# Shaping a minibinder against ribosomal protein bS6

The target is bS6 from Bacillota, a protein of the small ribosomal subunit.

Target sequence: MNKYELVYILKSNVEEEKRNQLLDKFRGIIEADGTIENVDEWGNRRLAYEINKINEGYYTLVNFSAAADVPKELDRNLKIADEVIRHMIIRLEK

The site spans a face of its beta sheet, with adjoining loops and part of a helix. A 66-residue minibinder lays two helices across it.

Starting binder: NPPSISREELLPFVNALVAMIEEEGIPEDKWEAAIKEMAEIYLGNKGIDADDYLEEIIELVEEALQ

The two are predicted to dock like this:
């Protein structure tokens, strides 16, 4: 089990219901072989620069511990979600 | 004492930034803005002022991308 931090940014025009569905999807991927320690929704923030003509995004941070396969599956699902404009997974240990 | 972070402790974050820049194909003129944005979130969540480390993080990322 390793510790990770996920940061992901959604398009600001994504409705709350869809945003919650995506968070639940990512939680489910993590919880298949890991534990969520914390979820911080920072909300809408202005992007440092425009991405695909969007200048705001909805930021969410997730602290979790999981087997090494979990971040690989999580990354794959984040890449294919049209609502996700940016993401980063940081391995916090050793 | 305020929280601080060593260069060694910065490396996982730097590695993640390098991977992000390469994966998204972020153009070089946007690297510093992207690094600052992510550093403010990541380090701020840990109680660390990103401004204190931003130049060091930028240098490490640029060095790795050469």
């Amino acid at each position: 089990m390793n510790k990770y931090e996920l940061v992901y940014i959604l398009k600001s025009n994504v409705e709350e219901e869809k945003r919650n569905q995506l968070l639940d999807k990512f939680r489910g991927i993590i919880e298949a072989d890991g534990t969520i320690e914390n979820v911080d929704e920072w909300g809408n923030r202005r992007l440092a620069y425009e991405i695909n003509k969007i200048n705001e995004g909805y930021y969410t941070l997730v602290n979790f511990s999981a087997a090494a396969d979990v971040p690989k599956e999580l990354d794959r699902n984040l890449k294919i979600a049209d609502e996700v404009i940016r993401h980063m997974i940081i391995r916090l240990e050793k | 004492n305020p929280p601080s972070i060593s260069r060694e402790e910065l490396l996982p974050f730097v590695n993640a930034l390098v991977a992000m820049i390469e994966e998204e194909g972020i153009p070089e003129d946007k690297w510093e803005a992207a690094i600052k944005e992510m550093a403010e979130i990541y380090l701020g969540n840990k109680g660390i002022d990103a401004d204190d480390y931003l130049e060091e993080i930028i240098e490490l990322v640029e060095e790795a991308l050469q």

All structures here are predictions, and every effect on binding is computed from them rather than measured. Each step applies substitutions to the baseline, the best binder so far.

## The sheet face and its rim

Step 1. Binder Phe13 rests on target Met88 and Ile90, Glu24 pairs with target Arg86, and Lys30 and Ala34 touch target Tyr49. What does F13Y/E24V/K30R/A34S do?

Prediction: A large loss, so the baseline stays. The binder cannot be placed reliably, leaving no contacts to explain why.

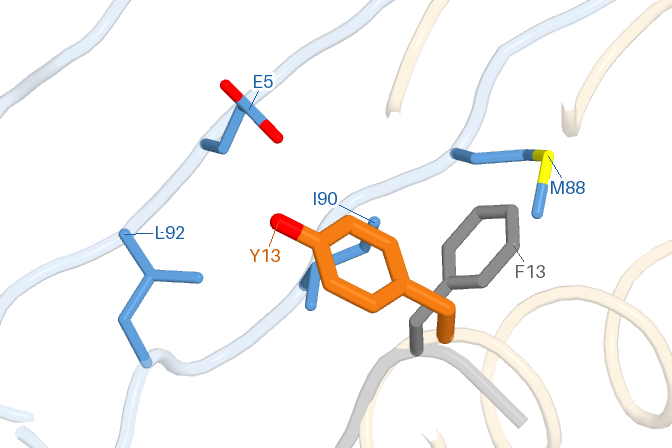
F13Y near target Met88 and Ile90, with the old side chain gray, the new one orange and target residues blue. Each close-up shows one of several predicted models, with close polar atoms joined by dashes; only those that persist from model to model count as bonds in the text.

Step 2. Binder Ala16 touches target Met88 and Ile90; Ile41 meets target Trp42, Arg45, Tyr59 and Leu61; Tyr42 meets target Glu5, Ile90 and Leu92. How does A16S/E24D/I41M/Y42F fare, which also shortens the partner of target Arg86?

Prediction: It underperforms in silico and is dropped. Binder Ser16 hydrogen-bonds to the target backbone and Asp24 keeps the salt bridge, but both give up some packing, one possible cause.

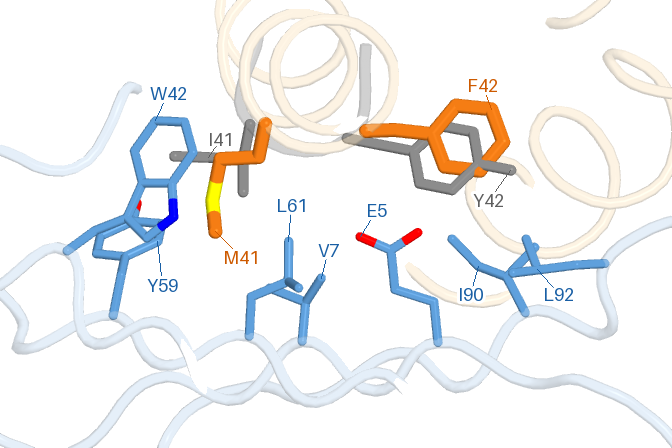
I41M and Y42F among target Glu5, Trp42, Tyr59 and Ile90.

Step 3. Binder Glu23 lies against target Lys79 in a salt bridge, and Ala34 touches target Tyr49. What follows from E23D/A34T?

Prediction: A gain, and both substitutions enter the baseline. Binder Asp23 keeps the bridge and Thr34 hydrogen-bonds to the tyrosine, although Glu37 loses its bridge to target Arg86. The new hydroxyl may help, as may a shorter acid with less flexibility to lose.

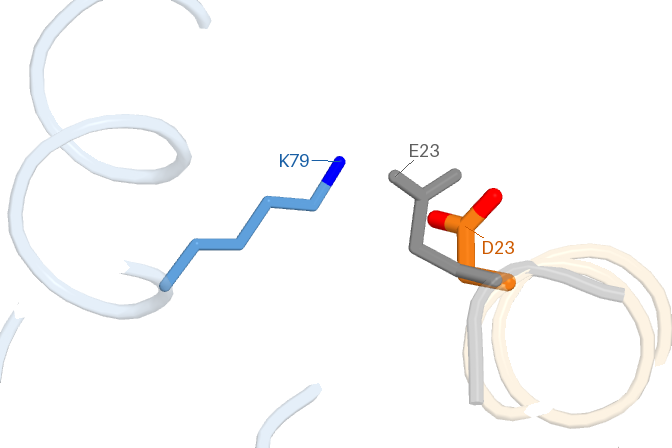
E23D beside target Lys79.

Step 4. Binder Phe13 covers target Met88, Ile26 grazes target Tyr49 and Arg86, and Glu37 and Asn45 hydrogen-bond to target Tyr59 and Asp40 respectively. What about F13V/I26M/E37F/N45S?

Prediction: It scores far below the baseline, which stays. No dependable complex emerges. Phenylalanine cannot make glutamate's hydrogen bond, but the cause remains open.

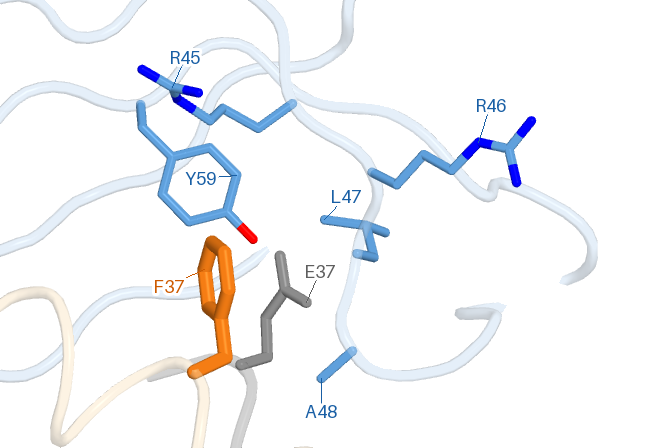
E37F near target Leu47, Ala48 and Tyr59.

## Around target Glu5 and Leu61

Step 5. Binder Glu9 has no lasting contact, while Tyr42 hydrogen-bonds to target Glu5. How does E9L/Y42F compare?

Prediction: It binds more weakly in the model and is set aside. Binder Leu9 finds no steady partner. Phe42 reaches target Leu92 but lacks the bonding hydroxyl, and neighboring binder Ile41 and Asn45 lose contacts, which together may explain the loss.

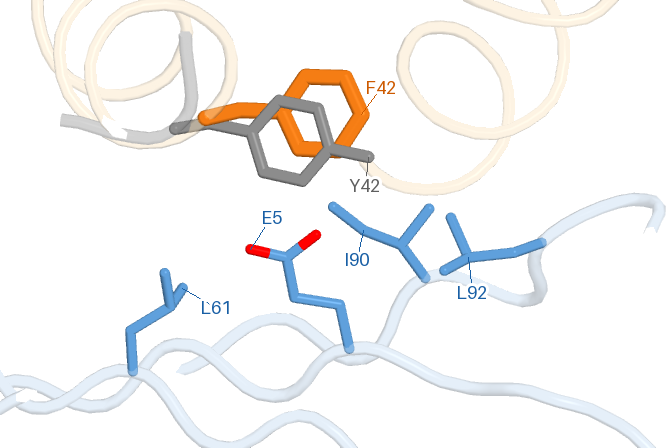
Y42F with target Glu5, Ile90 and Leu92.

Step 6. Binder Ala33 brushes target Ala48, and Asn45 bonds to target Asp40 while touching Trp42 and Leu61. What does A33L/N45K change?

Prediction: The pair is tolerated, scoring about level, and is not kept. Binder Leu33 stays peripheral, and Lys45 forms a salt bridge with target Asp40, perhaps an even trade for the hydrogen bond.

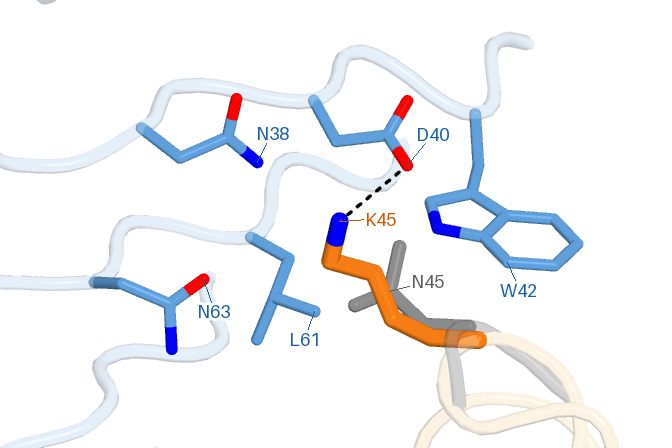
N45K near target Asp40, Trp42 and Leu61.

Step 7. Binder Glu24 pairs with target Arg86, with Ile26 close by, while Ile41 and Tyr42 cover the sheet at target Tyr59 and Ile90. What comes of E24K/I26L/I41F/Y42T?

Prediction: The set is severely damaging and is discarded. Binder Leu26 and Phe41 find packing partners, but Lys24 forfeits the salt bridge and little Thr42 no longer reaches target Glu5. The reversed charge and lost bulk are both plausible causes.

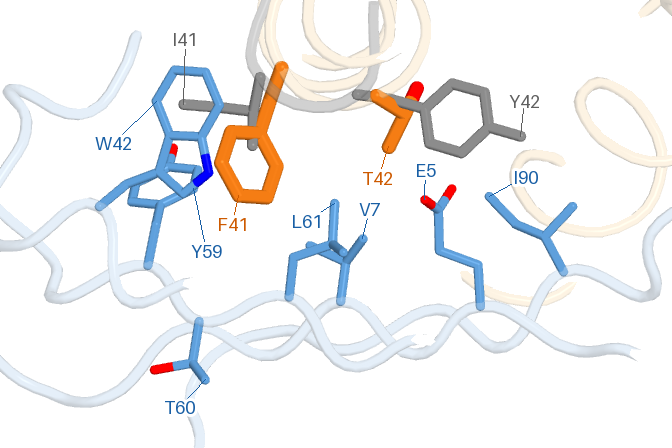
I41F and Y42T with target Glu5, Trp42, Tyr59 and Ile90.

Step 8. Binder Glu9 and Ala19 lack steady partners, while Tyr42 and Lys46 both engage target Glu5. Where does E9L/A19K/Y42F/K46R land?

Prediction: It outperforms the baseline in silico and replaces it. Binder Leu9 and Phe42 meet target Leu92, Lys19 bridges to target Asp75 despite nearby Lys79, and Arg46 keeps the bridge to target Glu5. Since E9L/Y42F alone loses in step 5, the difference lies with A19K, K46R or both, possibly through better charge pairing.

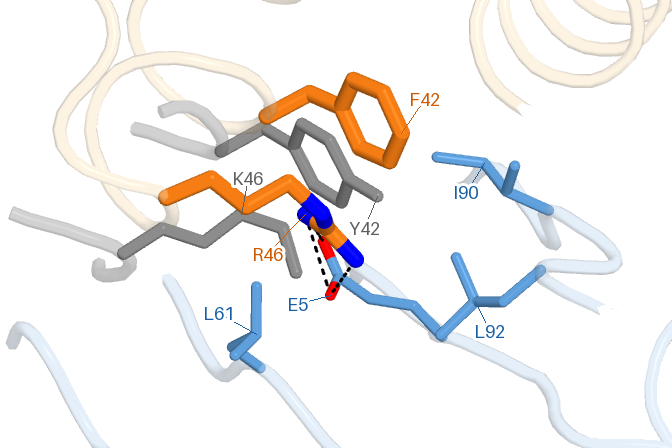
Y42F and K46R near target Glu5, Ile90 and Leu92.

Step 9. Binder Asp23 pairs with target Lys79, Met38 touches target Val7 and Met88, and Asn45 skims target Glu5, the partner of binder Arg46. What does D23E/M38L/N45A/R46F bring?

Prediction: A large loss, leaving the baseline unchanged. Binder Glu23 has no steady contact, Leu38 misses target Val7, Ala45 stays marginal, and Phe46 offers the target's acid no countercharge. Giving up salt bridges at both ends of the site probably contributes.

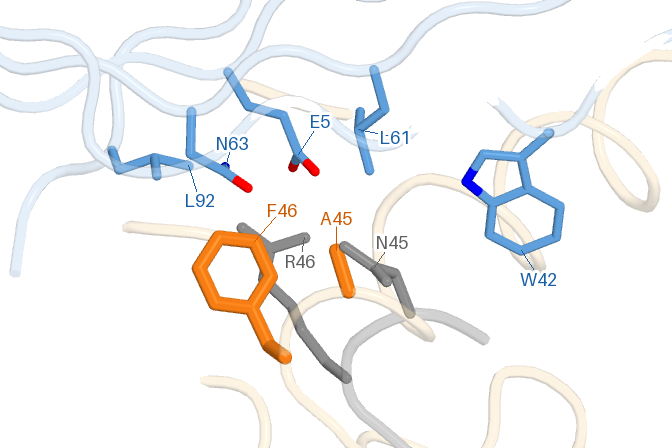
R46F and N45A near target Glu5, Leu61 and Leu92.

## Around target Arg86, Met88 and Tyr49

Step 10. Binder Leu17 and Met38 share target Met88, Glu24 holds target Arg86, and Lys30 leans on target Tyr49. How does L17M/E24N/K30R/M38I perform?

Prediction: It underperforms by a wide margin and is dropped. Binder Met17 and Arg30 keep their partners, but neutral Asn24 loses the salt bridge and Ile38 loses target Val7. Missing charge and shorter reach may both matter.

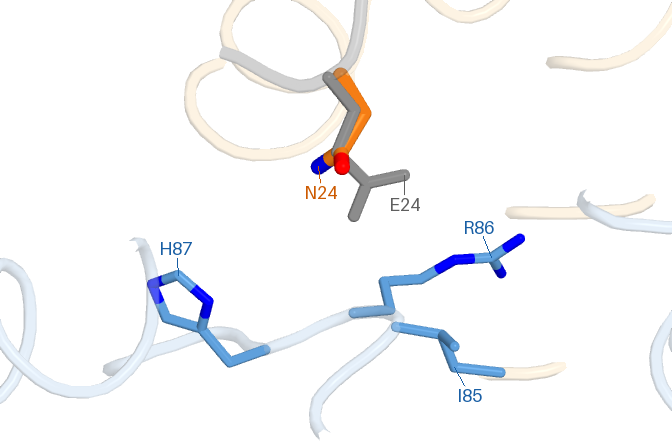
E24N beside target Ile85, Arg86 and His87.

Step 11. Binder Met20 lies across target Arg86 and Met88, and Asp23 pairs with target Lys79. What happens with M20D/D23Y?

Prediction: Much weaker binding is expected, so neither is kept. Binder Asp20 bridges to target Arg86 but leaves Met88, Tyr23 trades a salt bridge for a hydrogen bond, and Lys19 parts from target Asp75. A new charge pair apparently cannot repay the lost packing and bridges.

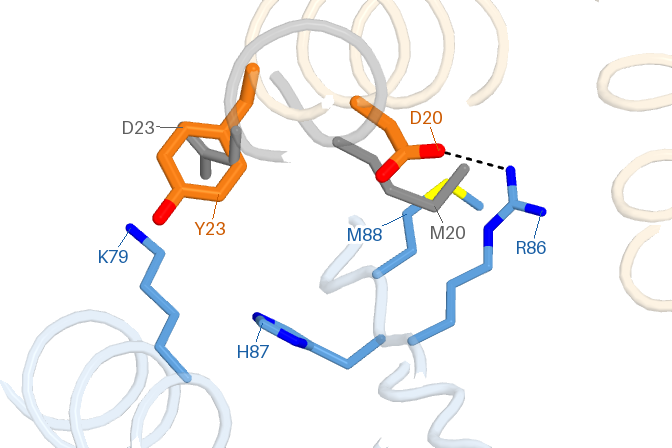
M20D and D23Y with target Lys79, Arg86 and Met88.

Step 12. Binder Met38 spans target Val7 and Met88, while Asn45 only skims the sheet. What is the effect of M38Y/N45K?

Prediction: It scores about level, and the baseline stays. Binder Lys45 now bridges to target Glu5 and hydrogen-bonds to Asn63, while binder Tyr38 misses target Val7 and binder Met20 loses its packing. Gains and losses may cancel.

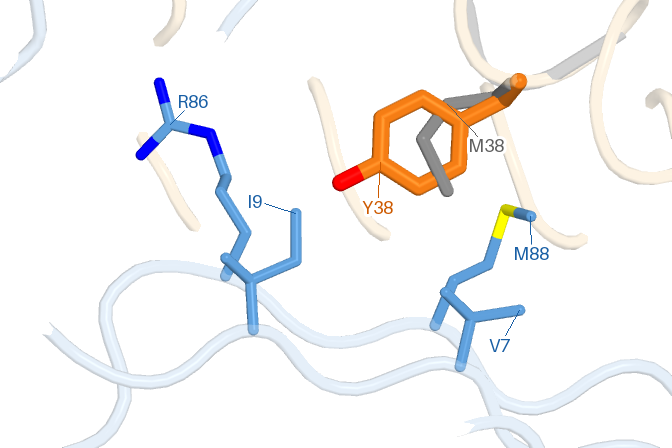
M38Y near target Val7, Arg86 and Met88.

Step 13. Binder Ile26 grazes target Tyr49 and Arg86. Binder Glu37 pairs with that arginine and hydrogen-bonds to target Tyr59 and the Ala48 backbone. What about I26Q/E37V?

Prediction: The pair is strongly damaging and is discarded. Binder Gln26 stays marginal, and Val37 touches only target Leu47. Valine cannot sustain the polar network, the likeliest explanation, though it is not tested alone.

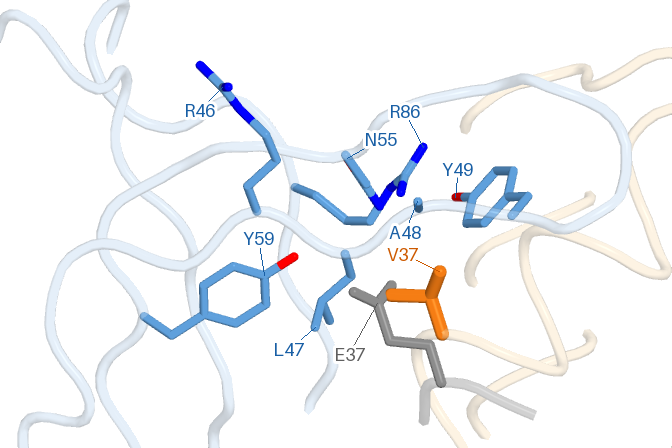
E37V among target Leu47, Ala48, Tyr59 and Arg86.

## The target's last strand and its neighbors

Step 14. Binder Lys30 rests on target Tyr49, and Phe42 on target Ile90 and Leu92. How does K30I/F42M fare?

Prediction: It scores far below the baseline and is not kept. Binder Ile30 still touches the tyrosine, but Thr34 no longer bonds to it. Binder Met42 shifts toward target Val7 and Met88, and both it and binder Leu9 lose target Leu92. Either disturbance could be responsible.

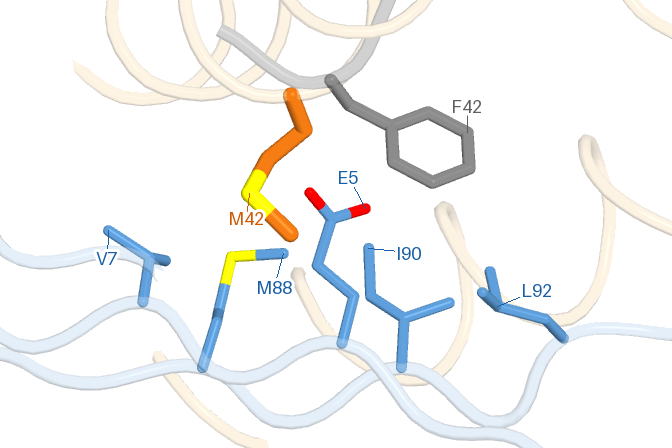
F42M with target Val7, Met88, Ile90 and Leu92.

Step 15. Binder Pro12 just brushes target Ile90 and Arg91, as Asn45 does target Glu5, Trp42 and Leu61. What follows from P12N/N45K?

Prediction: A large gain, making this the baseline. Binder Asn12 hydrogen-bonds to the backbone of target Arg91, and nearby Ser6 and Leu9 of the binder engage target Glu93. Binder Lys45 again bonds to target Glu5 and Asn63, and lies along Leu61. N45K brings no net gain in steps 6 and 12, which points toward P12N, although its companions there may mask a benefit.

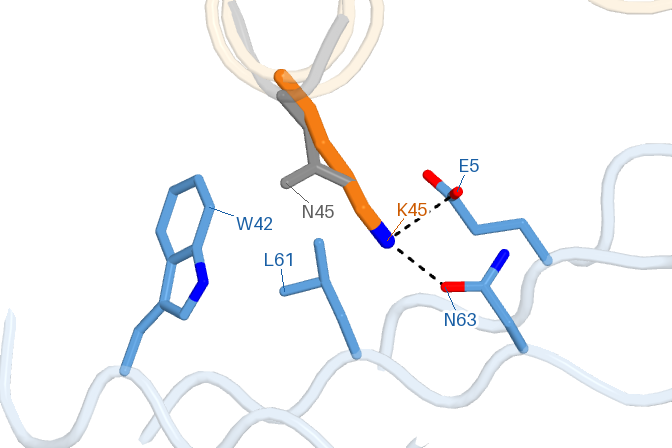
N45K with target Glu5, Leu61 and Asn63.

Step 16. Neither binder Arg7 nor Ile48 keeps steady contact with the target. What does R7Y/I48V do?

Prediction: It is tolerated, with no clear change, and the baseline stays. Neither new side chain engages the target, which probably explains the indifference.

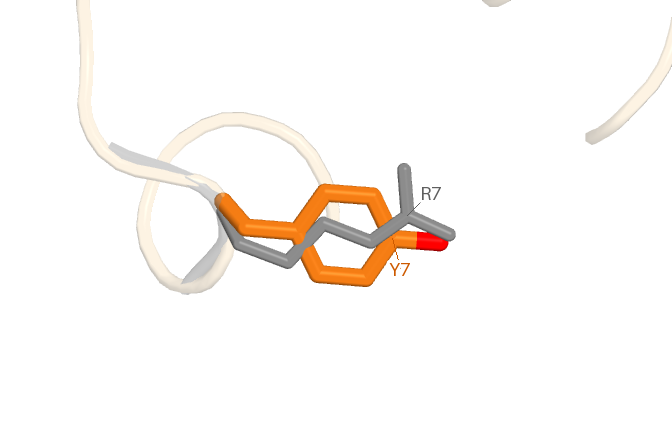
R7Y, with no target residue close enough to draw.

## The whole interface

The best design comes from step 15 and is predicted to bind far more tightly than the start. It carries E9L/P12N/A19K/E23D/A34T/Y42F/N45K/K46R.

Final binder: NPPSISRELLLNFVNALVKMIEDEGIPEDKWEATIKEMAEIFLGKRGIDADDYLEEIIELVEEALQ

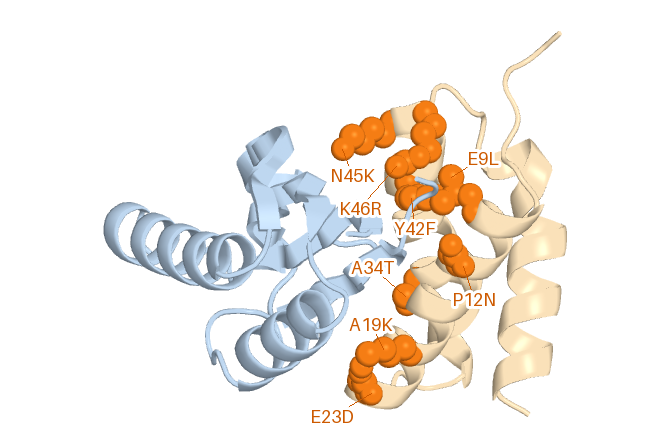
The final complex, with the target pale blue, the binder pale orange and side chains that differ from the start as orange spheres.

What does this target want? Substitutions always come in groups here, so individual roles are inferences. The predictions favor a nonpolar center: binder Phe13, Ala16, Leu17, Met20 and Met38 around target Met88, Ile41 against target Trp42 and Tyr59, and Leu9 and Phe42 at target Leu92, the last two favored only in company with A19K/K46R.

Around that center they favor complementary charges: binder acids at 23 and 24 for target Lys79 and Arg86, and bases at 19 for target Asp75 and at 45 and 46 for target Glu5. Hydrogen bonds secure the edges, from binder Asn12 to the target Arg91 backbone, Thr34 to target Tyr49, and Glu37 to target Ala48 and Tyr59.

The predictions disfavor combinations that remove the binder's acid at 24 or 37, put an acid at 20, strip the positive charge from 46, or take the aromatic ring from 42.